# Fitting a minibinder to N-acetylmannosaminyltransferase

How can a small helical protein cover a surface that mixes greasy side chains with positive charges? That is the problem posed by this helical site on bacterial N-acetylmannosaminyltransferase, where tryptophans, leucines and prolines lie beside arginines and lysines.

Target sequence: MADRINICGAGVHPCTMREAVRRIVERAESGGPPVHVVTPNAHHVALLQDLESFREVYRTAWLSLPDGMSLVWASRLLGTPLPEKVSGIDLFQEVCAAAAGTGLRIFLLGGRRGAAEEAVRVMEARHPGLKIAGTHCPPVGFEDDPREAALAIDAVRDAAPHILFVALGAPKQELWMHENGERLGVPVSLGVGATFDFVAGMIRRAPKWMQESGLEWLYRAATEPRRLGKRYLVTTPRFIWLFAKQYVRRGGAVVQY

Starting binder: DDDFDAFFGGYSRRTVLRIELRLIARIVGGNPRLRRRAIAFLRRMIRRYRRRARNNGADDDQDLVFWVLEEFLRLLEASQ

Predicted complex (target, then binder):
């Protein structure tokens, strides 16, 4: 598809939340070969610089939606504007809302222990008619344990969902979706990071003013310093440098992965 | 990125972060309401970090995040 905007190497579709949700629900209803959705932020842009396998996930992604105000702002400064941020946590909630009453069946894979189950309870209460095909919370390292890897695949396949949300963190969730998509047979799979933990109330999301002003990275680094501190403090200067290079060269050849 | 490493090679992590924080502070400081909210947030988090350090000690990762919070606060307060 020739409609992606190149933001620092990440190809991003200029879709509104409404358009993204519509496309996901319609694709899930129609069936067809499995597709996957990615939601890049500055961290994912950094991973694209370093990991060829991650580049392949993006090359084959059906939708790529901007999960960071830094991408939205970069796109505006480059003259190729993205209409709005489409974060994984907001996308999850909007897809569930749109899927309620359609008969579409949703599966939640990942999150910390208990998060997916609690997220289901929250979303079912908010959206009568939502159909959840199941949840599965694999242990840390399950992808390297043949028994646990098989259990995760079997749980999804046995449930036969239309939509699969994968909350295993980057880059693992994207790599797992790409490696297993055909085998799982799920029409639409989406990587959503810590979404189940947020919906379950196990972690707090940044206030809206921070989300909208591009300070969500600061909130995350400050509130989870051991887990996320190095990630955000390393990736932010790298993203700014990549943006500066692209900005100076706008109208010239810039690599998209 | 080879260009990034060539340009920033030899600088400490804190030196690179200070350059970045100056840029972000200019953007945030240009909006008075956003500046006030950011200062309030930074002060709250710094107090929490000081409390945790007294109770549990701190490691290298927490020290760097704490430095970022203090440096960003200093830059925003200086931007009036």
């Amino acid at each position: 598809m020739a409609d992606r905007i190149n933001i620092c190497g990440a190809g991003v579709h200029p879709c509104t939340m409404r358009e993204a949700v519509r496309r996901i629900v319609e694709r899930a209803e129609s069936g067809g070969p499995p597709v996957h959705v990615v939601t890049p932020n500055a961290h994912h842009v950094a991973l694209l610089q370093d990991l060829e396998s991650f580049r392949e996930v993006y090359r084959t992604a059906w939708l790529s939606l901007p999960d960071g105000m830094s991408l939205v702002w970069a796109s505006r400064l480059l003259g190729t504007p993205l209409p709005e941020k489409v974060s994984g946590i907001d996308l999850f909630q909007e897809v569930c809302a749109a899927a309620a009453g359609t008969g579409l069946r949703i599966f939640l894979l990942g999150g910390r222990r208990g998060a997916a189950e609690e997220a289901v309870r929250v979303m079912e209460a908010r959206h009568p008619g939502l159909k959840i095909a199941g949840t599965h919370c694999p242990p840390v390292g399950f992808e390297d344990d043949p028994r646990e890897a098989a259990l995760a695949i079997d749980a999804v396949r046995d449930a036969a969902p239309h939509i699969l949300f994968v909350a295993l963190g980057a880059p693992k969730q994207e790599l797992w979706m790409h490696e297993n998509g055909e085998r799982l047979g799920v029409p639409v799979s989406l990587g959503v990071g810590a979404t189940f933990d947020f919906v379950a109330g196990m972690i707090r999301r940044a206030p809206k003013w921070m989300q909208e002003s591009g300070l969500e990275w600061l909130y995350r680094a400050a509130t989870e310093p051991r887990r996320l501190g190095k990630r955000y403090l390393v990736t932010t200067p790298r993203f700014i440098w990549l943006f500066a290079k692209q900005y100076v060269r706008r109208g010239g050849a810039v690599v998209q992965y | 990125d080879d260009d990034f490493d060539a340009f920033f090679g030899g600088y400490s992590r804190r030196t690179v972060l200070r350059i970045e924080l100056r840029l972000i502070a200019r953007i945030v400081g240009g909006n008075p309401r956003l500046r006030r909210r950011a200062i309030a947030f930074l002060r709250r988090m710094i107090r929490r970090y000081r409390r945790r350090a007294r109770n549990n000690g701190a490691d290298d990762d927490q020290d760097l995040v704490f430095w970022v919070l203090e440096e960003f606060l200093r830059l925003l307060e200086a931007s009036q």

All structures and binding effects here are computed, not measured. Each mutant is built from and compared with the reference, the best design so far. Mutations are always in the 80-residue binder; residues numbered above 200 belong to the target.

## 1. Phe8 to Gln, Gln62 to Ile

Phe8, in the binder's first helix, rests on Trp241; Gln62, in the fourth, lies against Pro225 and Arg226. Is this pair a predicted gain, loss or wash?

A wash, so the reference stays. Gln8 lets go of the target, while Ile62 keeps both neighbors. New contacts elsewhere, including Phe4 with Arg238, may compensate.

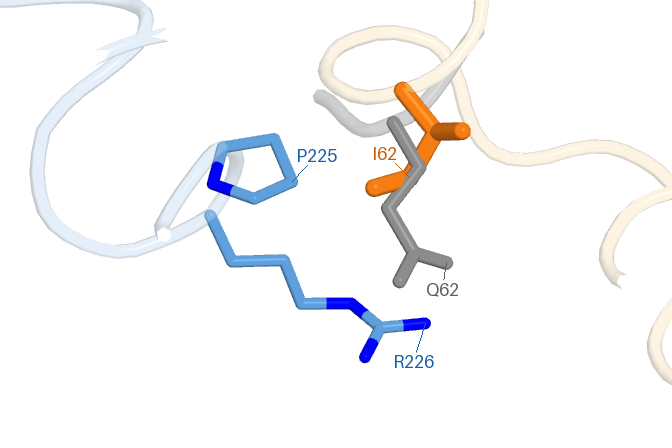
Gln62 to Ile beside Pro225 and Arg226, with the old side chain gray, the new one orange and target residues blue. These views use one predicted model apiece and draw its polar contacts as dashes; the text goes by what most predictions agree on, which may be fewer bonds.

## 2. Arg37 to Gln, Leu69 to Ile

Arg37, in the third helix, leans on Trp209; Leu69, in the fourth, grazes Leu218 and Ala222. How does this mutant look for predicted binding?

Poor; it deteriorates. Gln37 still meets Trp209, and Ile69 grazes only Ala222. Losing a positive charge beside an aromatic ring could matter, though either mutation may be responsible.

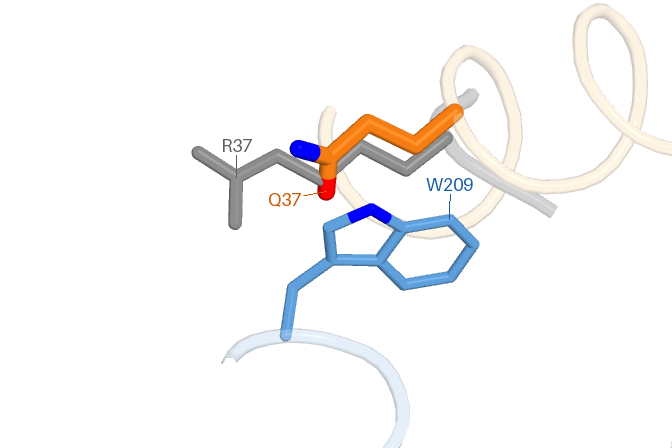
Arg37 to Gln beside Trp209.

## 3. Phe72 to Val

Phe72, in the fourth helix, presses against Leu218. Does valine weaken or strengthen the modelled association?

It weakens it. Val72 makes no lasting target contact, and the binder's Phe41 also loses Leu218. Valine is probably too short to complete this hydrophobic cluster.

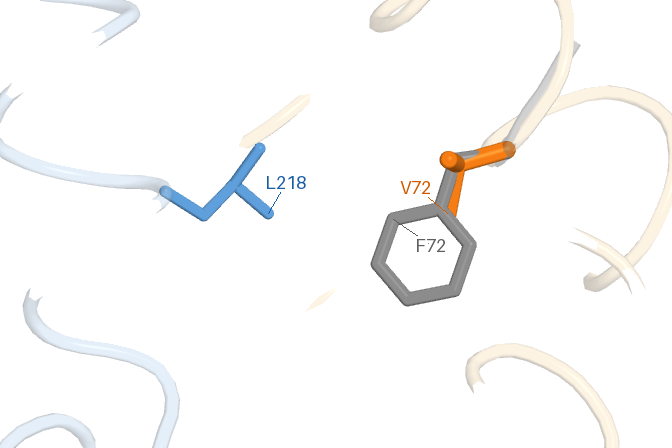
Phe72 to Val beside Leu218.

## 4. Asp61 to Phe

Asp61, early in the fourth helix, forms a salt bridge with Lys230. A quick check on phenylalanine: predicted gain, loss or wash?

A loss. The ring touches Lys230 but cannot pair with its charge, and Phe41 slips off Ala222. A bulky group here may disturb how the binder sits.

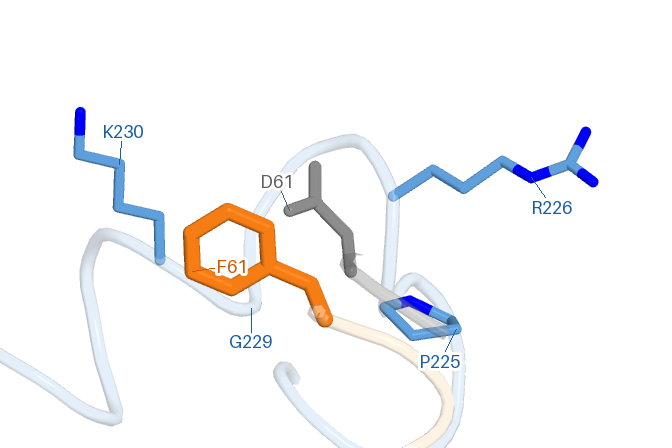
Asp61 to Phe among Pro225, Arg226, Gly229 and Lys230.

## 5. Leu21 to Ile, Arg37 to Ile

Leu21, in the second helix, brushes Trp217, while Arg37 lies on Trp209. What is the binding forecast for two isoleucines?

Very poor; predicted binding falls sharply. No reliable bound arrangement emerges, so contacts cannot explain the result. Isoleucine branches close to the backbone and may fit badly at either position.

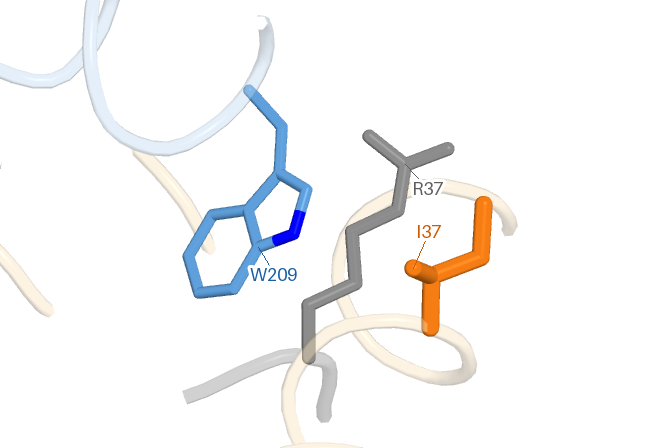
Arg37 to Ile, with Trp209.

## 6. Arg37 to Lys, Asp61 to Gly

Arg37 contacts Trp209, and Asp61 pairs with Lys230. Does this mutant loosen or tighten the predicted association?

It does neither, and is not kept. Lys37 stays on Trp209, while Gly61 loses touch with the target. The salt bridge appears dispensable, suggesting that phenylalanine's trouble at 61 was bulk.

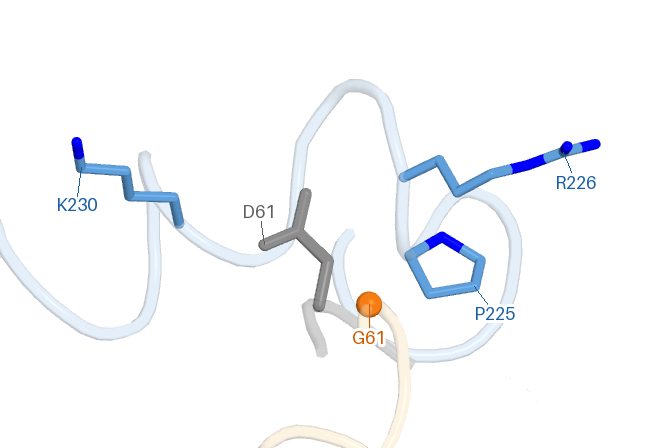
Asp61 to Gly near Pro225, Arg226 and Lys230.

## 7. Phe4 to Met, Phe7 to Ile

In the first helix, Phe4 skims Pro237 and Phe7 sits against Trp241. Does the calculation call this a gain, a loss or a wash?

A loss. Both new side chains reach Arg238, and Ile7 retains Trp241, so the contacts alone do not explain it. Flat rings may suit this patch better than aliphatic chains.

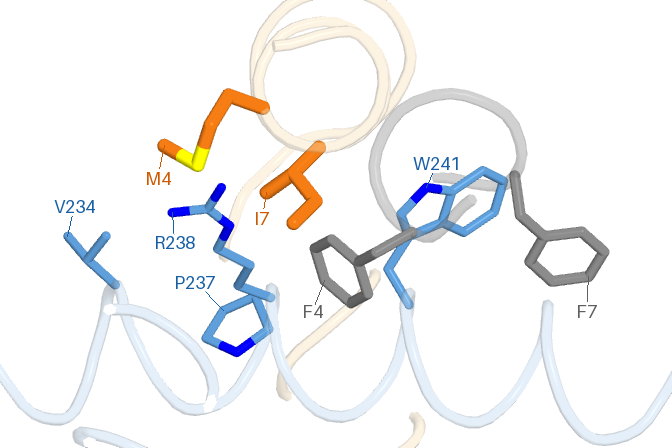
Phe4 to Met and Phe7 to Ile near Pro237, Arg238 and Trp241, with the old binder overlaid on the new pose.

## 8. Arg37 to Lys

Arg37, the partner of Trp209, now changes alone. How does lysine look for computed binding?

Unremarkable, with binding about unchanged and the reference retained. Lys37 keeps the contact, plausibly because it also offers the ring a long chain with a positive tip.

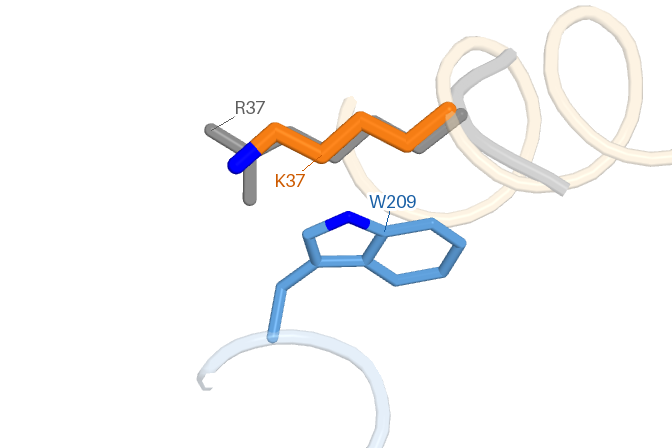
Arg37 to Lys beside Trp209.

## 9. Asp3 to Phe, Leu42 to Val

Asp3, in the first helix, has no stable target partner; Leu42, in the third, just reaches Leu218. Is the modelled association weakened or strengthened?

Weakened. Phe3 only brushes Trp241 and Val42 still grazes Leu218, while Phe41 loses Ala222 and Gln62 loses Arg226. The pair may shift the helices without adding useful packing.

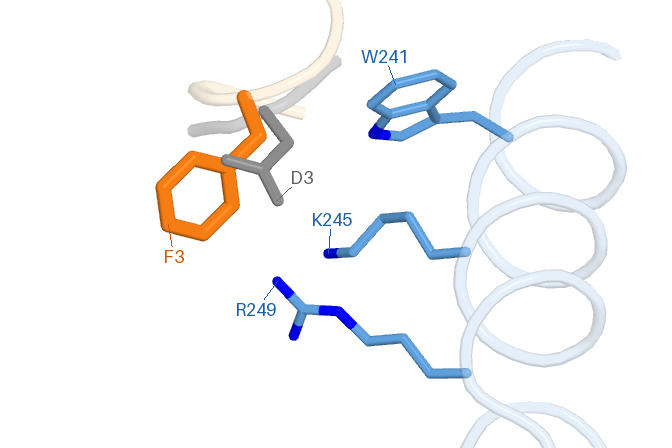
Asp3 to Phe near Trp241, Lys245 and Arg249.

## 10. Glu20 to Asp, Leu21 to Val

Glu20, in the second helix, lies across Thr236, Pro237 and Ile240; Leu21 brushes Trp217. Is shortening both a predicted gain, loss or wash?

A wash; the reference stands. Asp20 gives up Thr236 and Val21 leaves the target, but new hydrogen bonds from Asp3 and Gln62 may offset this. Valine also branches near the backbone, so branching at 21 alone seems unlikely to explain mutant 5.

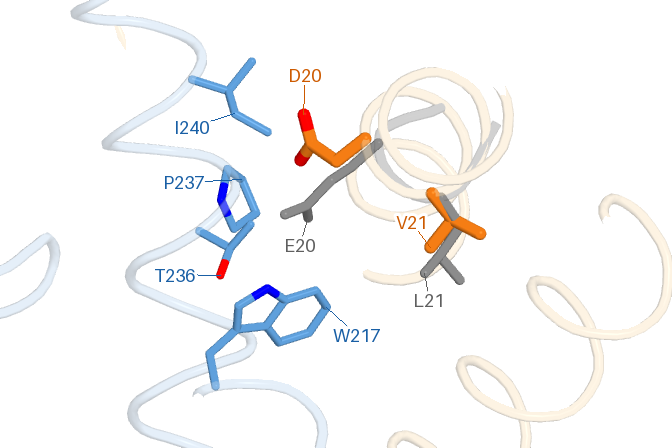
Glu20 to Asp and Leu21 to Val near Trp217, Thr236, Pro237 and Ile240.

## 11. Phe4 to Tyr

Phe4 makes only glancing contact with Pro237. How does an added hydroxyl look for predicted binding?

Promising: it improves, and this mutant becomes the reference. Tyr4 settles against Arg238 and Trp241, and Gln62 gains a hydrogen bond to Arg226. A ring with a polar tip probably suits this partly charged, partly aromatic patch.

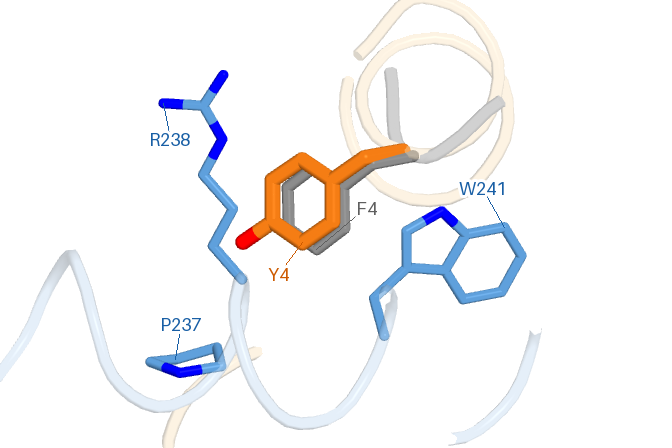
Phe4 to Tyr among Pro237, Arg238 and Trp241.

## 12. Leu34 to Ser

Leu34, in the third helix, covers Trp209 and Ser213. Does serine weaken or strengthen the computed association?

It weakens it greatly. Ser34 hardly reaches Trp209, and the distant Tyr4 loses both partners. Leucine's hydrophobic bulk probably anchors the whole pose.

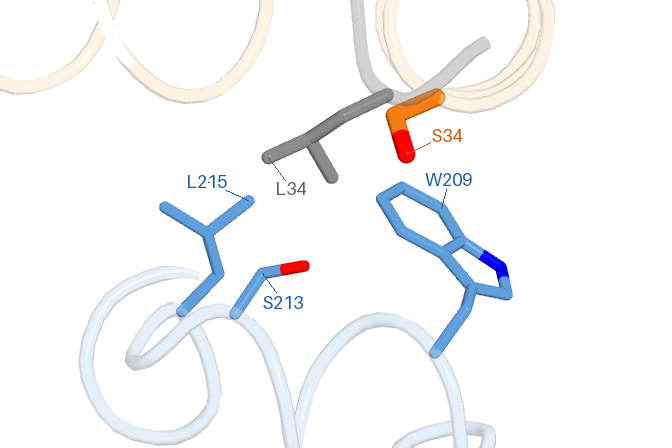
Leu34 to Ser near Trp209, Ser213 and Leu215.

## 13. Val16 to Ala, Asp61 to Leu

Val16, in the second helix, rests on Pro237. In this reference, Asp61 only skims Pro225, Arg226 and Lys230. Should we expect a gain, a loss or a wash?

A large predicted loss. Ala16 retains Pro237 and Leu61 meets Gly229 and Lys230, but Gln62 loses both partners and Phe41 leaves Ala222. Bulk at 61 is again suspect, though Ala16 may contribute.

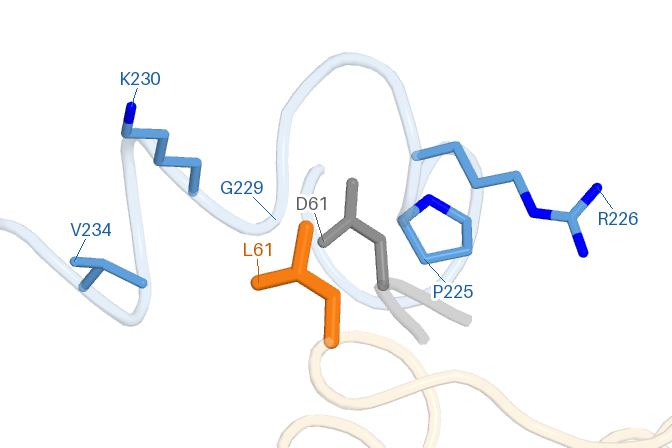
Asp61 to Leu among Pro225, Arg226, Gly229 and Lys230.

## 14. Ala38 to Gly, Asp61 to Glu

Ala38, in the third helix, grazes Trp209, and Asp61 lightly touches Pro225, Arg226 and Lys230. How does this pair look for modelled binding?

Poor; it declines. Gly38 remains marginal, and Glu61 lies against Lys230 without a salt bridge. Glycine may destabilize the helix, or glutamate may be too long.

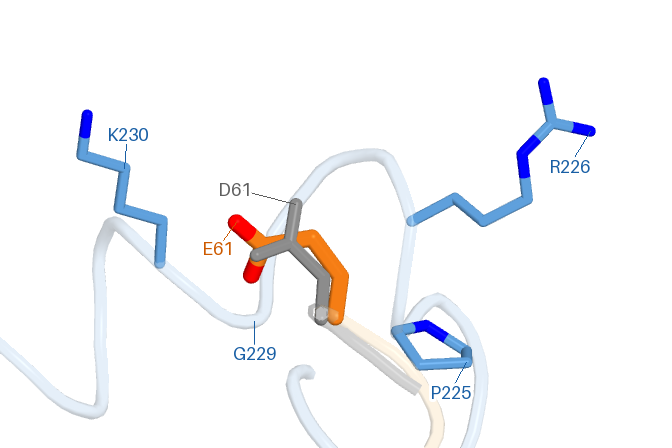
Asp61 to Glu near Pro225, Arg226 and Lys230.

## 15. Asp2 to Ser, Ala38 to Leu

Asp2, in the first helix, has no lasting target contact, and Ala38 scarcely reaches Trp209. Does this mutant weaken or strengthen the predicted association?

It strengthens it, and both mutations enter the reference. Ser2 stays clear of the target, while Leu38 meets Trp209 and Leu215, the latter no longer touched by Val28. Filling this hydrophobic space is the likelier cause, although it is not tested alone.

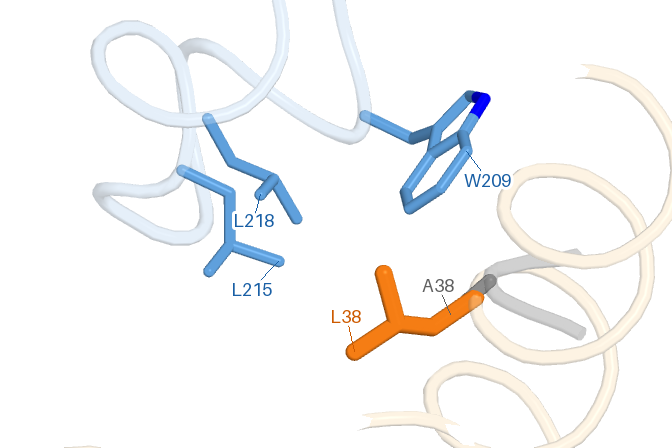
Ala38 to Leu among Trp209, Leu215 and Leu218.

## 16. Asp61 to Ser, Gln62 to Glu

In the current reference, Asp61 forms a salt bridge with Lys230, and Gln62 lies against Pro225 and Arg226. Is this a predicted gain, loss or wash?

A gain, and both mutations are kept. Ser61 hydrogen-bonds with Pro225's backbone and with Lys230, while Glu62 keeps its packing and adds a salt bridge to Arg226. A small polar group and a neighboring acid seem to suit this basic stretch, though their contributions cannot be separated.

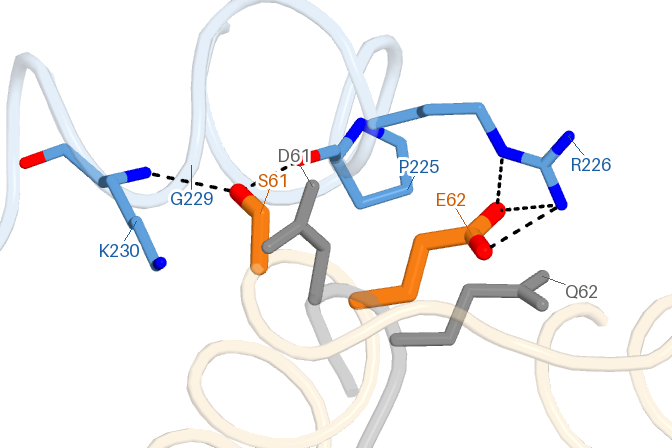
Asp61 to Ser and Gln62 to Glu among Pro225, Arg226, Gly229 and Lys230.

## What this target wants

The best design is mutant 16, carrying Ser2, Tyr4, Leu38, Ser61 and Glu62. It is predicted to bind far better than the start, with a confidently modelled interface.

Final binder: DSDYDAFFGGYSRRTVLRIELRLIARIVGGNPRLRRRLIAFLRRMIRRYRRRARNNGADDSEDLVFWVLEEFLRLLEASQ

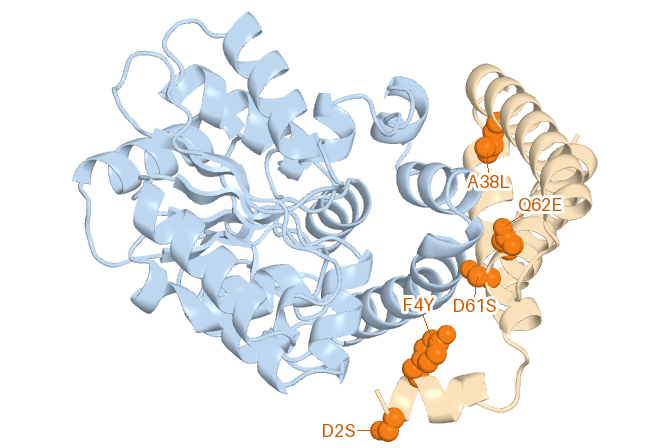
The final complex, with the target pale blue, the binder pale orange and side chains that differ from the start as orange spheres.

The predictions favor substantial hydrophobic side chains over the target's nonpolar face: Leu34 and Leu38 at Trp209, and Phe72 at Leu218. Phe41, never mutated, spans Trp209, Met210, Leu218, Tyr219 and Ala222, while Leu17, Leu64, Val65 and Val68 surround Leu233. Arginine or lysine serves at 37.

Near Arg238 and Trp241, they favor aromatic rings, especially tyrosine at 4. Beside Arg226 and Lys230, they favor a small residue at 61, with acids at 59 and 62 pairing with Arg226.

The changes to avoid, on these predictions, are shrinking Leu34 or Phe72 and enlarging position 61. Removing the charge at 37, or the rings at both 4 and 7, also looks unfavorable, though that evidence comes only from double mutants.